# Side-chain edits in a minibinder against a DUF6314 protein

## The starting interface

The starting design was a 94-residue minibinder directed at a DUF6314 domain-containing protein from Planctomycetia.

Target sequence: MDTNYNLITLWQRLSAVNSLSFESTSKTDASGWSGEGRGQVVVETRDATTILFHELGQWQQNGGKQLAFSNVYRWTALHEVDGLRLEHLRFGSEQPVYLFDLRQNGEATWLSVEPHVCRQDLYAAVMTLTVDELQLRWTIEGPGKDECIDYVYY

Starting binder: MLFYNAAGEPIDVDKVDSVVGVRGIYHISIYLATDDDSLEVLAFPQEEALEGVDETKEIVKEKIEDAEILEKILKALEKIKEKVDEVDYLEVEL

All structures and changes in binding described here were computed, and none was measured.

The binder met the target through strands 3 to 6 and nearby loops. Its Val20, Val22, Tyr31 and Tyr89 lay against a patch containing target Trp59 and Leu67, while the loop residues Ile25 and Tyr26 reached target Leu99, Tyr123 and Trp138. Acidic binder side chains paired with target Lys65, Arg90, Arg119 and Lys145. Each variant was made from the best design so far, called the reference, and compared with it.

## Strands 3 to 5

Arg23Leu/Ser38Leu replaced an arginine whose backbone hydrogen-bonded to target Trp33 and a serine that bonded to the backbone of target Gln66 and Ala68. Grafting these edits onto the reference greatly loosened its predicted grip. No reliable bound arrangement emerged. Leucine lacks serine's hydroxyl and may have been too bulky beside the target strand, although either edit could have been responsible.

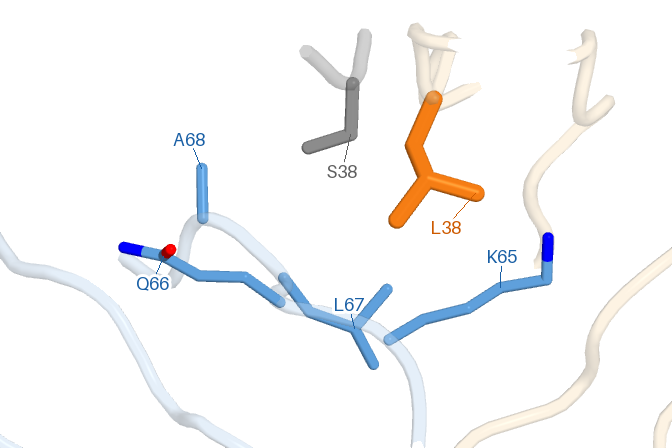
Ser38Leu near target Gln66, Leu67 and Ala68, with the old side chain gray, the new one orange and target residues blue. In every panel, a dashed line is a polar contact in that particular model; a bond that most other predictions lack is treated as absent in the text.

Glu40Arg/Glu47Gln altered a salt-bridge partner of target Arg90 and a glutamate that grazed target Cys118 and Arg119. Compared with the reference, the pair produced looser predicted binding. Arg40 hydrogen-bonded to target Ser70 instead, Gln47 remained peripheral, and binder His27 lost its packing on target Phe91. Losing the charge pair with Arg90 was the likelier cost.

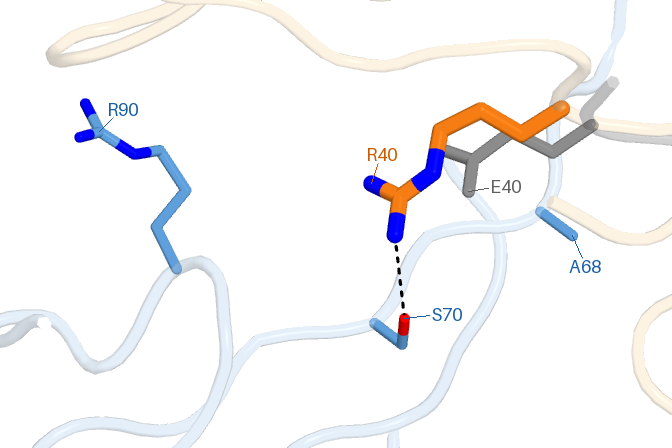
Glu40Arg with target Ala68, Ser70 and Arg90.

Ala33Trp/Ser38Phe/Glu40Phe put aromatic rings in place of an alanine against target Lys65, the backbone-binding serine and the partner of target Arg90. The combination seemed to diminish affinity sharply in the model, and its placement on the target was uncertain. The rings probably demanded too much room while removing useful polar groups.

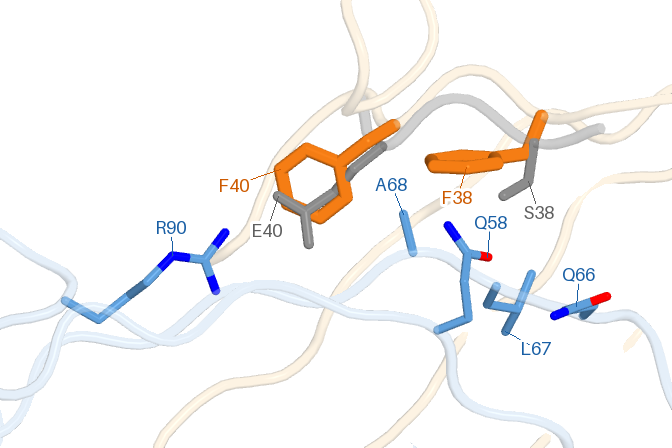
Ser38Phe/Glu40Phe laid onto the reference pose, near target Gln66, Leu67, Ala68 and Arg90.

Val22Phe/Gln46His changed a valine resting on target Trp59 and a glutamine that touched target Cys118 and hydrogen-bonded to target Tyr123. What this variant did to predicted binding was improve it, and it became the reference. Phe22 spanned target Trp33, Trp59 and Leu67, while His46 kept only the Cys118 contact. Binder Tyr26 moved toward target Tyr73, and binder His27 gained a hydrogen bond to target Arg90. Fuller coverage of the hydrophobic patch by Phe22 plausibly explained the gain, though the edits were not separated.

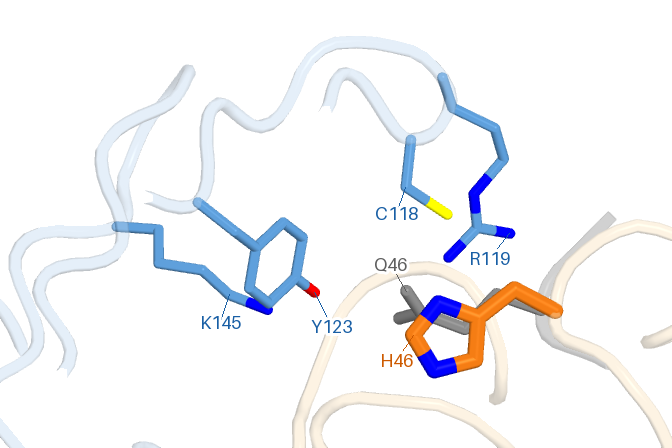
Gln46His with target Cys118, Arg119, Tyr123 and Lys145.

Phe22Met/Arg23Gly/Glu40Arg removed that ring, the side chain of the arginine bonded to target Trp33, and the acid facing target Arg90. For binding to the target, the computed effect was strongly unfavorable. The model found no dependable pose. Lost aromatic packing, a more flexible strand and a reversed charge could each have contributed.

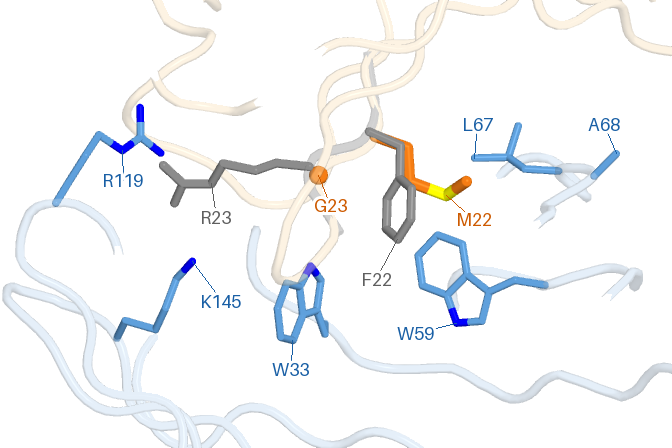
Phe22Met/Arg23Gly laid onto the reference pose, near target Trp33, Trp59, Leu67 and Lys145.

## Strand 6 and the loop around position 26

Ala43Leu/Tyr89Trp enlarged an alanine just within reach of target Arg90 and Phe91, and a tyrosine that lay on target Gln61, Gly64 and Leu67 and bonded to the Lys65 backbone. The substitutions reduced predicted affinity. Leu43 packed against Arg90 and Phe91, and Trp89 reached target Trp59 but traded the backbone bond for one to Gln61. Binder Phe22 lost target Trp33, and binder His27 its bond to Arg90, suggesting that the added bulk displaced existing contacts.

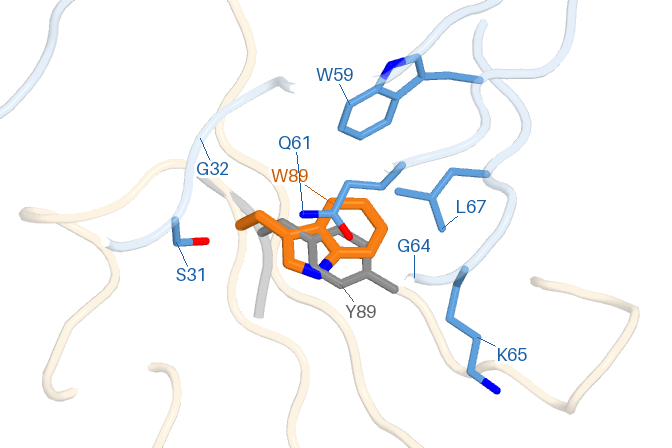
Tyr89Trp with target Trp59, Gln61, Gly64, Lys65 and Leu67.

Phe22Gln/Tyr26Phe changed the ring on the target's tryptophan patch and a tyrosine that bonded to target Tyr73 while packing against it, His88, Leu99 and Trp138. Grafting the pair onto the reference loosened its modelled grip. Gln22 no longer reached target Trp33, and Phe26 kept the packing without the hydrogen bond. A polar amide probably suited the patch poorly, although the missing hydroxyl may also have mattered.

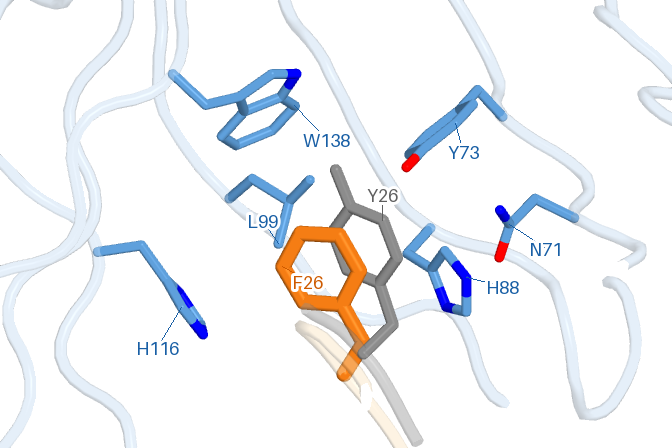
Tyr26Phe with target Tyr73, His88, Leu99 and Trp138.

Asp88Glu/Tyr89Trp lengthened an aspartate that sat against target Ser31, Gly32 and Trp33 and paired with Lys145, and replaced the tyrosine bonded to the target Lys65 backbone. Relative to the reference, these edits produced looser computed binding. Glu88 kept the salt bridge but lost the Gly32 contact and a main-chain bond with Ser31. Trp89 again gave up the bond to Lys65. Both original side chains appeared better fitted to the target's backbone.

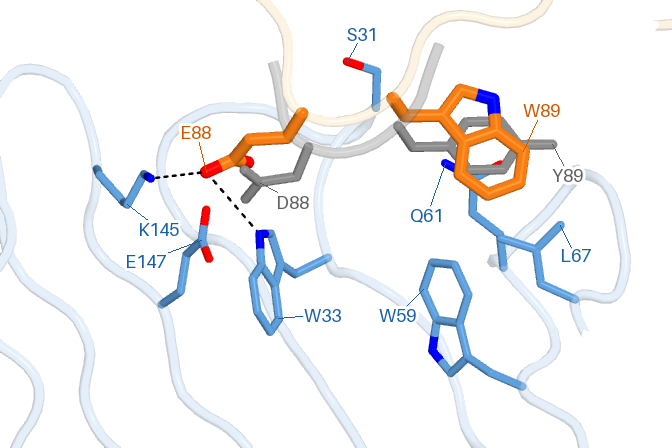
Asp88Glu/Tyr89Trp with target Ser31, Trp33, Trp59, Gln61, Leu67 and Lys145.

Tyr26Pro/Glu40Gln/Tyr89Asn replaced the tyrosines bonded to target Tyr73 and Lys65 and neutralized the partner of target Arg90. This set seemed to diminish predicted affinity. Pro26 retained some packing, Gln40 turned to target Ser70, and Asn89 only hydrogen-bonded to target Gln61. The binder shifted, bringing its residues 5 to 7 onto target Phe91, which apparently did not make up for the lost anchors.

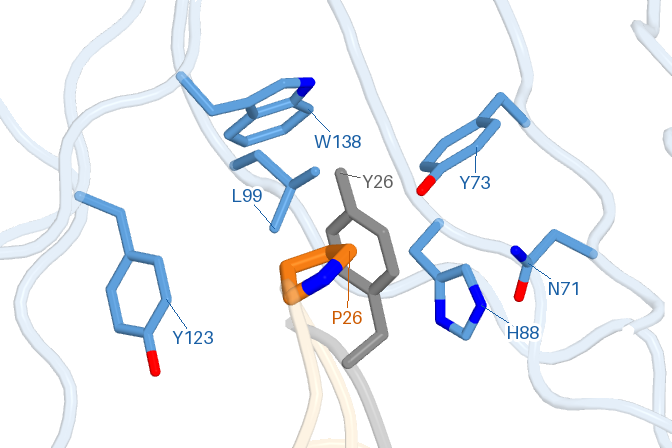
Tyr26Pro with target Tyr73, His88, Leu99, Tyr123 and Trp138.

## Strand 4 and its neighbors

His27Ser/Tyr31Val shrank a histidine that engaged target Arg90 and Phe91, and a tyrosine that covered target Leu67 and Ala68 and bonded to the Ala68 backbone. What the variant did to predicted binding was reduce it greatly. The complex could not be modelled with confidence, perhaps because the short side chains left strand 4 with little hold on the target.

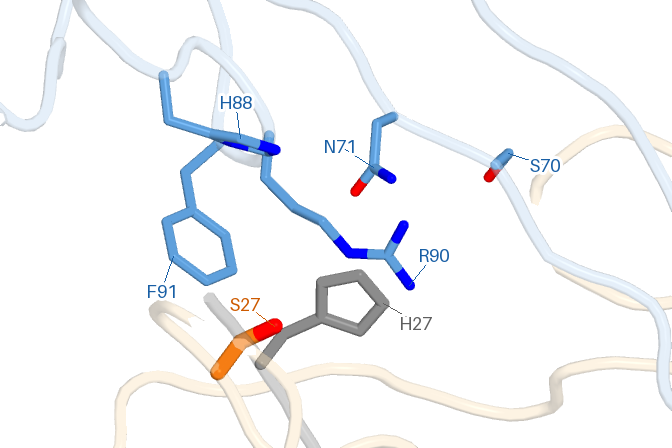
His27Ser with target Asn71, His88, Arg90 and Phe91.

His27Tyr/Asp85Tyr changed the same histidine and an aspartate salt-bridged to target Arg119. The computed effect on binding was favorable, and the variant became the reference. Tyr27 packed on target Arg90 and Phe91 and hydrogen-bonded to Asn71, Arg90 and the Ser70 backbone. Tyr85 lay against Arg119, and binder Ala43 settled onto Phe91. Tyrosine offers both a broad ring, which suits arginine, and a hydroxyl, so either edit could have helped.

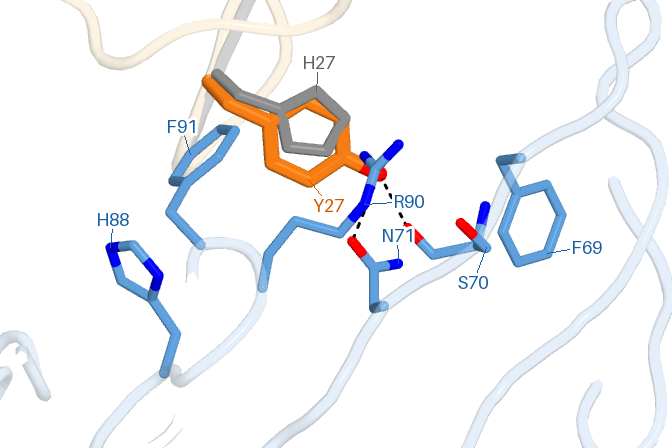
His27Tyr with target Ser70, Asn71, His88, Arg90 and Phe91.

Tyr26Asp/Ala33Val altered the ring packed among target Tyr73, His88, Leu99 and Trp138, and the alanine against target Lys65. These substitutions reduced expected affinity. Asp26 bonded to target His88 and touched Val97, while Val33 stayed on Lys65. Binder Val20 and Phe22 both lost target Leu67. The branched valine may have disturbed that patch, but its effect was not separable from the loss of the ring.

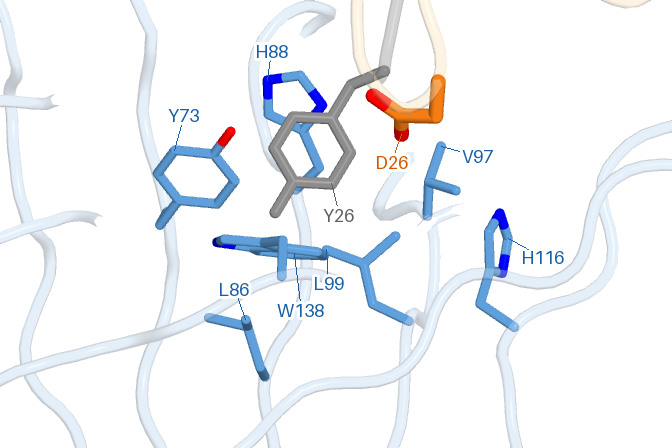
Tyr26Asp with target Tyr73, His88, Val97, Leu99 and Trp138.

Arg23Trp/Tyr31Leu/Thr34Gln changed residues that hydrogen-bonded to target Trp33, Ala68 and Lys65, respectively. Grafting them onto the reference greatly loosened its predicted grip, leaving no trustworthy pose. Leucine could not supply tyrosine's hydroxyl. The bonds at positions 23 and 34 came from the binder's backbone, so any harm there was probably through side-chain fit or local shape.

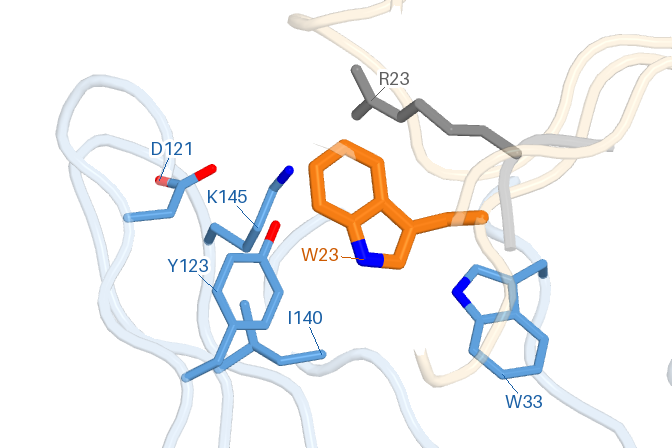
Arg23Trp with target Trp33, Asp121, Tyr123 and Lys145.

Tyr26Asp/Ile28Gly/Lys57Gln again replaced the ring near target Leu99 and Trp138, along with strand 4 and helix residues that had no lasting target contact. Compared with the reference, the edits produced tighter predicted binding and were carried forward. Asp26 now bonded to target His116, and binder Arg23 formed a salt bridge with target Asp121, although binder Tyr27 lost its bonds to target Ser70 and Arg90. The contacts did not fully explain the gain. Since Tyr26Asp had also appeared in a poorer variant, context evidently mattered, and Gly28 may have let the loop settle differently.

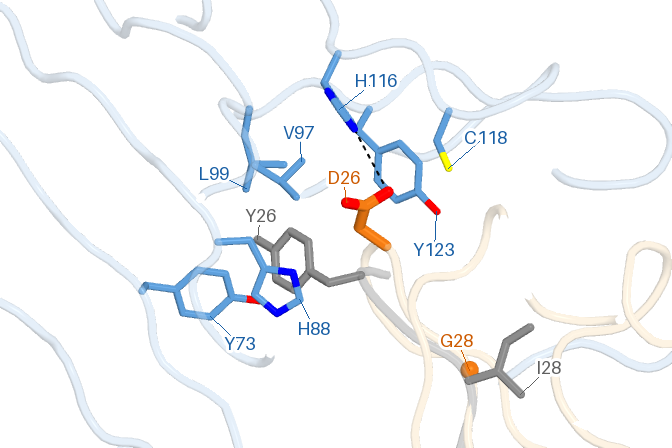
Tyr26Asp/Ile28Gly with target His88, Leu99, His116, Cys118 and Tyr123.

## The loops and adjoining strands

Ser18Glu/Asp26Ile changed a serine at the fringe of target Lys65 and the aspartate bonded to target His116. The pair seemed to diminish modelled affinity sharply. Glu18 packed on Lys65, while binder Glu91 lost its salt bridge to that lysine. Ile26 touched target His88, Leu99 and Tyr123, and binder Tyr27 lost His88. The new side chains may have competed with their neighbors, and hydrophobic packing at position 26 did not rescue the variant.

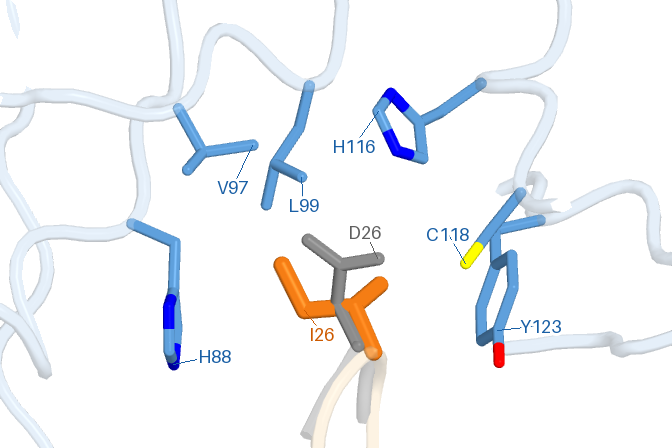
Asp26Ile with target His88, Leu99, His116 and Tyr123.

Tyr31Arg/Glu47Thr/Val87Ala replaced residues lying on target Leu67 and Ala68, on Arg119 and on Ser31, respectively. What this did to predicted binding was reduce it greatly. Arg31 kept the bond to the Ala68 backbone but lost the ring's packing and brought positive charge near target Arg90. Thr47 still touched Arg119, whereas Ala87 fell away from the target. Position 31 was the most plausible source of the loss.

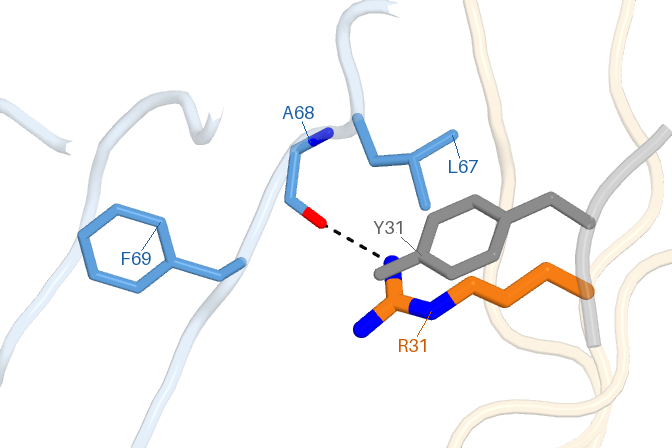
Tyr31Arg with target Leu67, Ala68 and Phe69.

Lys15Glu/Glu86Asp changed loop residues with no persistent target contact. The computed effect on binding was essentially nil, and the reference was retained. Neither new side chain engaged the target, which probably explained the tolerance despite a few added contacts elsewhere.

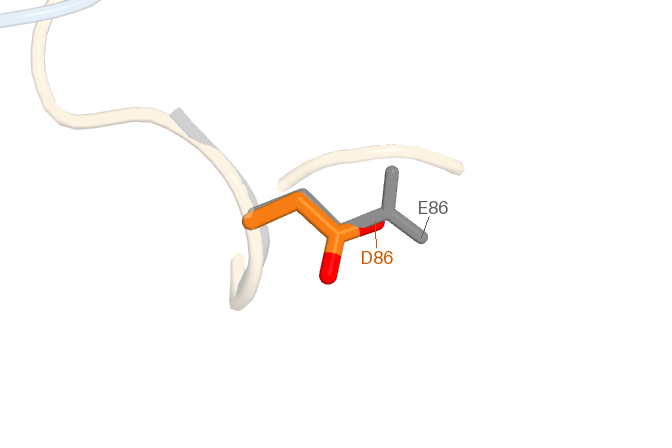
Glu86Asp, with no target residue near enough to be drawn.

Phe22Val/Tyr85Asp restored the starting residues in place of the rings on the target's tryptophan patch and on target Arg119. The substitutions reduced predicted affinity. Val22 touched only target Trp59, and Asp85 regained its salt bridge, while binder Arg23 lost its own with target Asp121. The result supported keeping the rings without showing which mattered more.

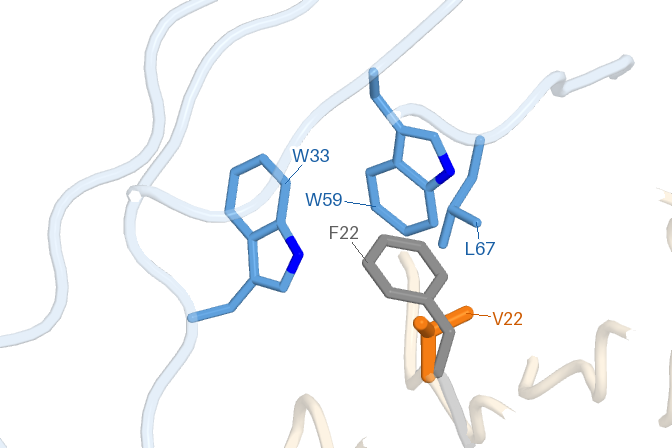
Phe22Val with target Trp33, Trp59 and Leu67.

## The interface as a whole

The best design carried Val22Phe/Tyr26Asp/His27Tyr/Ile28Gly/Gln46His/Lys57Gln/Asp85Tyr. It was predicted to bind far better than the starting design, with a confidently modelled interface.

Final binder: MLFYNAAGEPIDVDKVDSVVGFRGIDYGSIYLATDDDSLEVLAFPHEEALEGVDETQEIVKEKIEDAEILEKILKALEKIKEKVYEVDYLEVEL

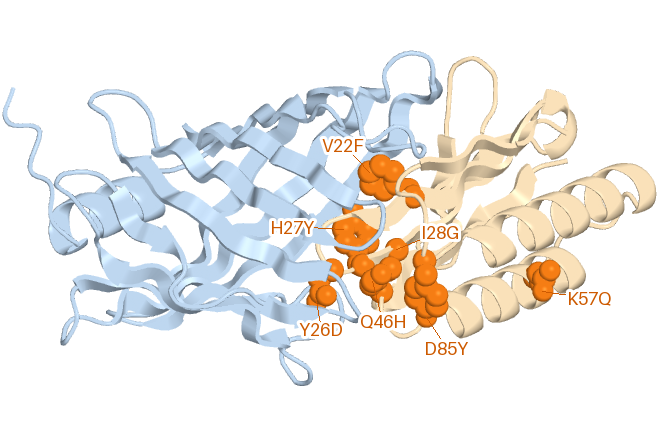
The final complex, with the target pale blue, the binder pale orange and side chains that differ from the start as orange spheres.

Because every variant combined edits, the preferences at single positions remained inferences. The predictions favored an aromatic framework on the binder: Phe22 across target Trp33, Trp59 and Leu67, Tyr27 against target His88 and Phe91, and Tyr85 on target Arg119. They also favored Tyr31 and Tyr89, each of which packed on target Leu67 while hydrogen-bonding to the nearby backbone.

Around these rings, the predictions favored keeping Glu40 opposite target Arg90, Asp88 by target Lys145, Glu91 by target Lys65 and Arg23 by target Asp121. Ala33 and Ser38 were best left small, and aspartate at position 26 was favored only in the company of Gly28 and Gln57. They disfavored bulk beside the target strand running from Lys65 to Ala68, positive charge near target Arg90, tryptophan at binder position 89 and removal of the rings at positions 22, 27 and 31.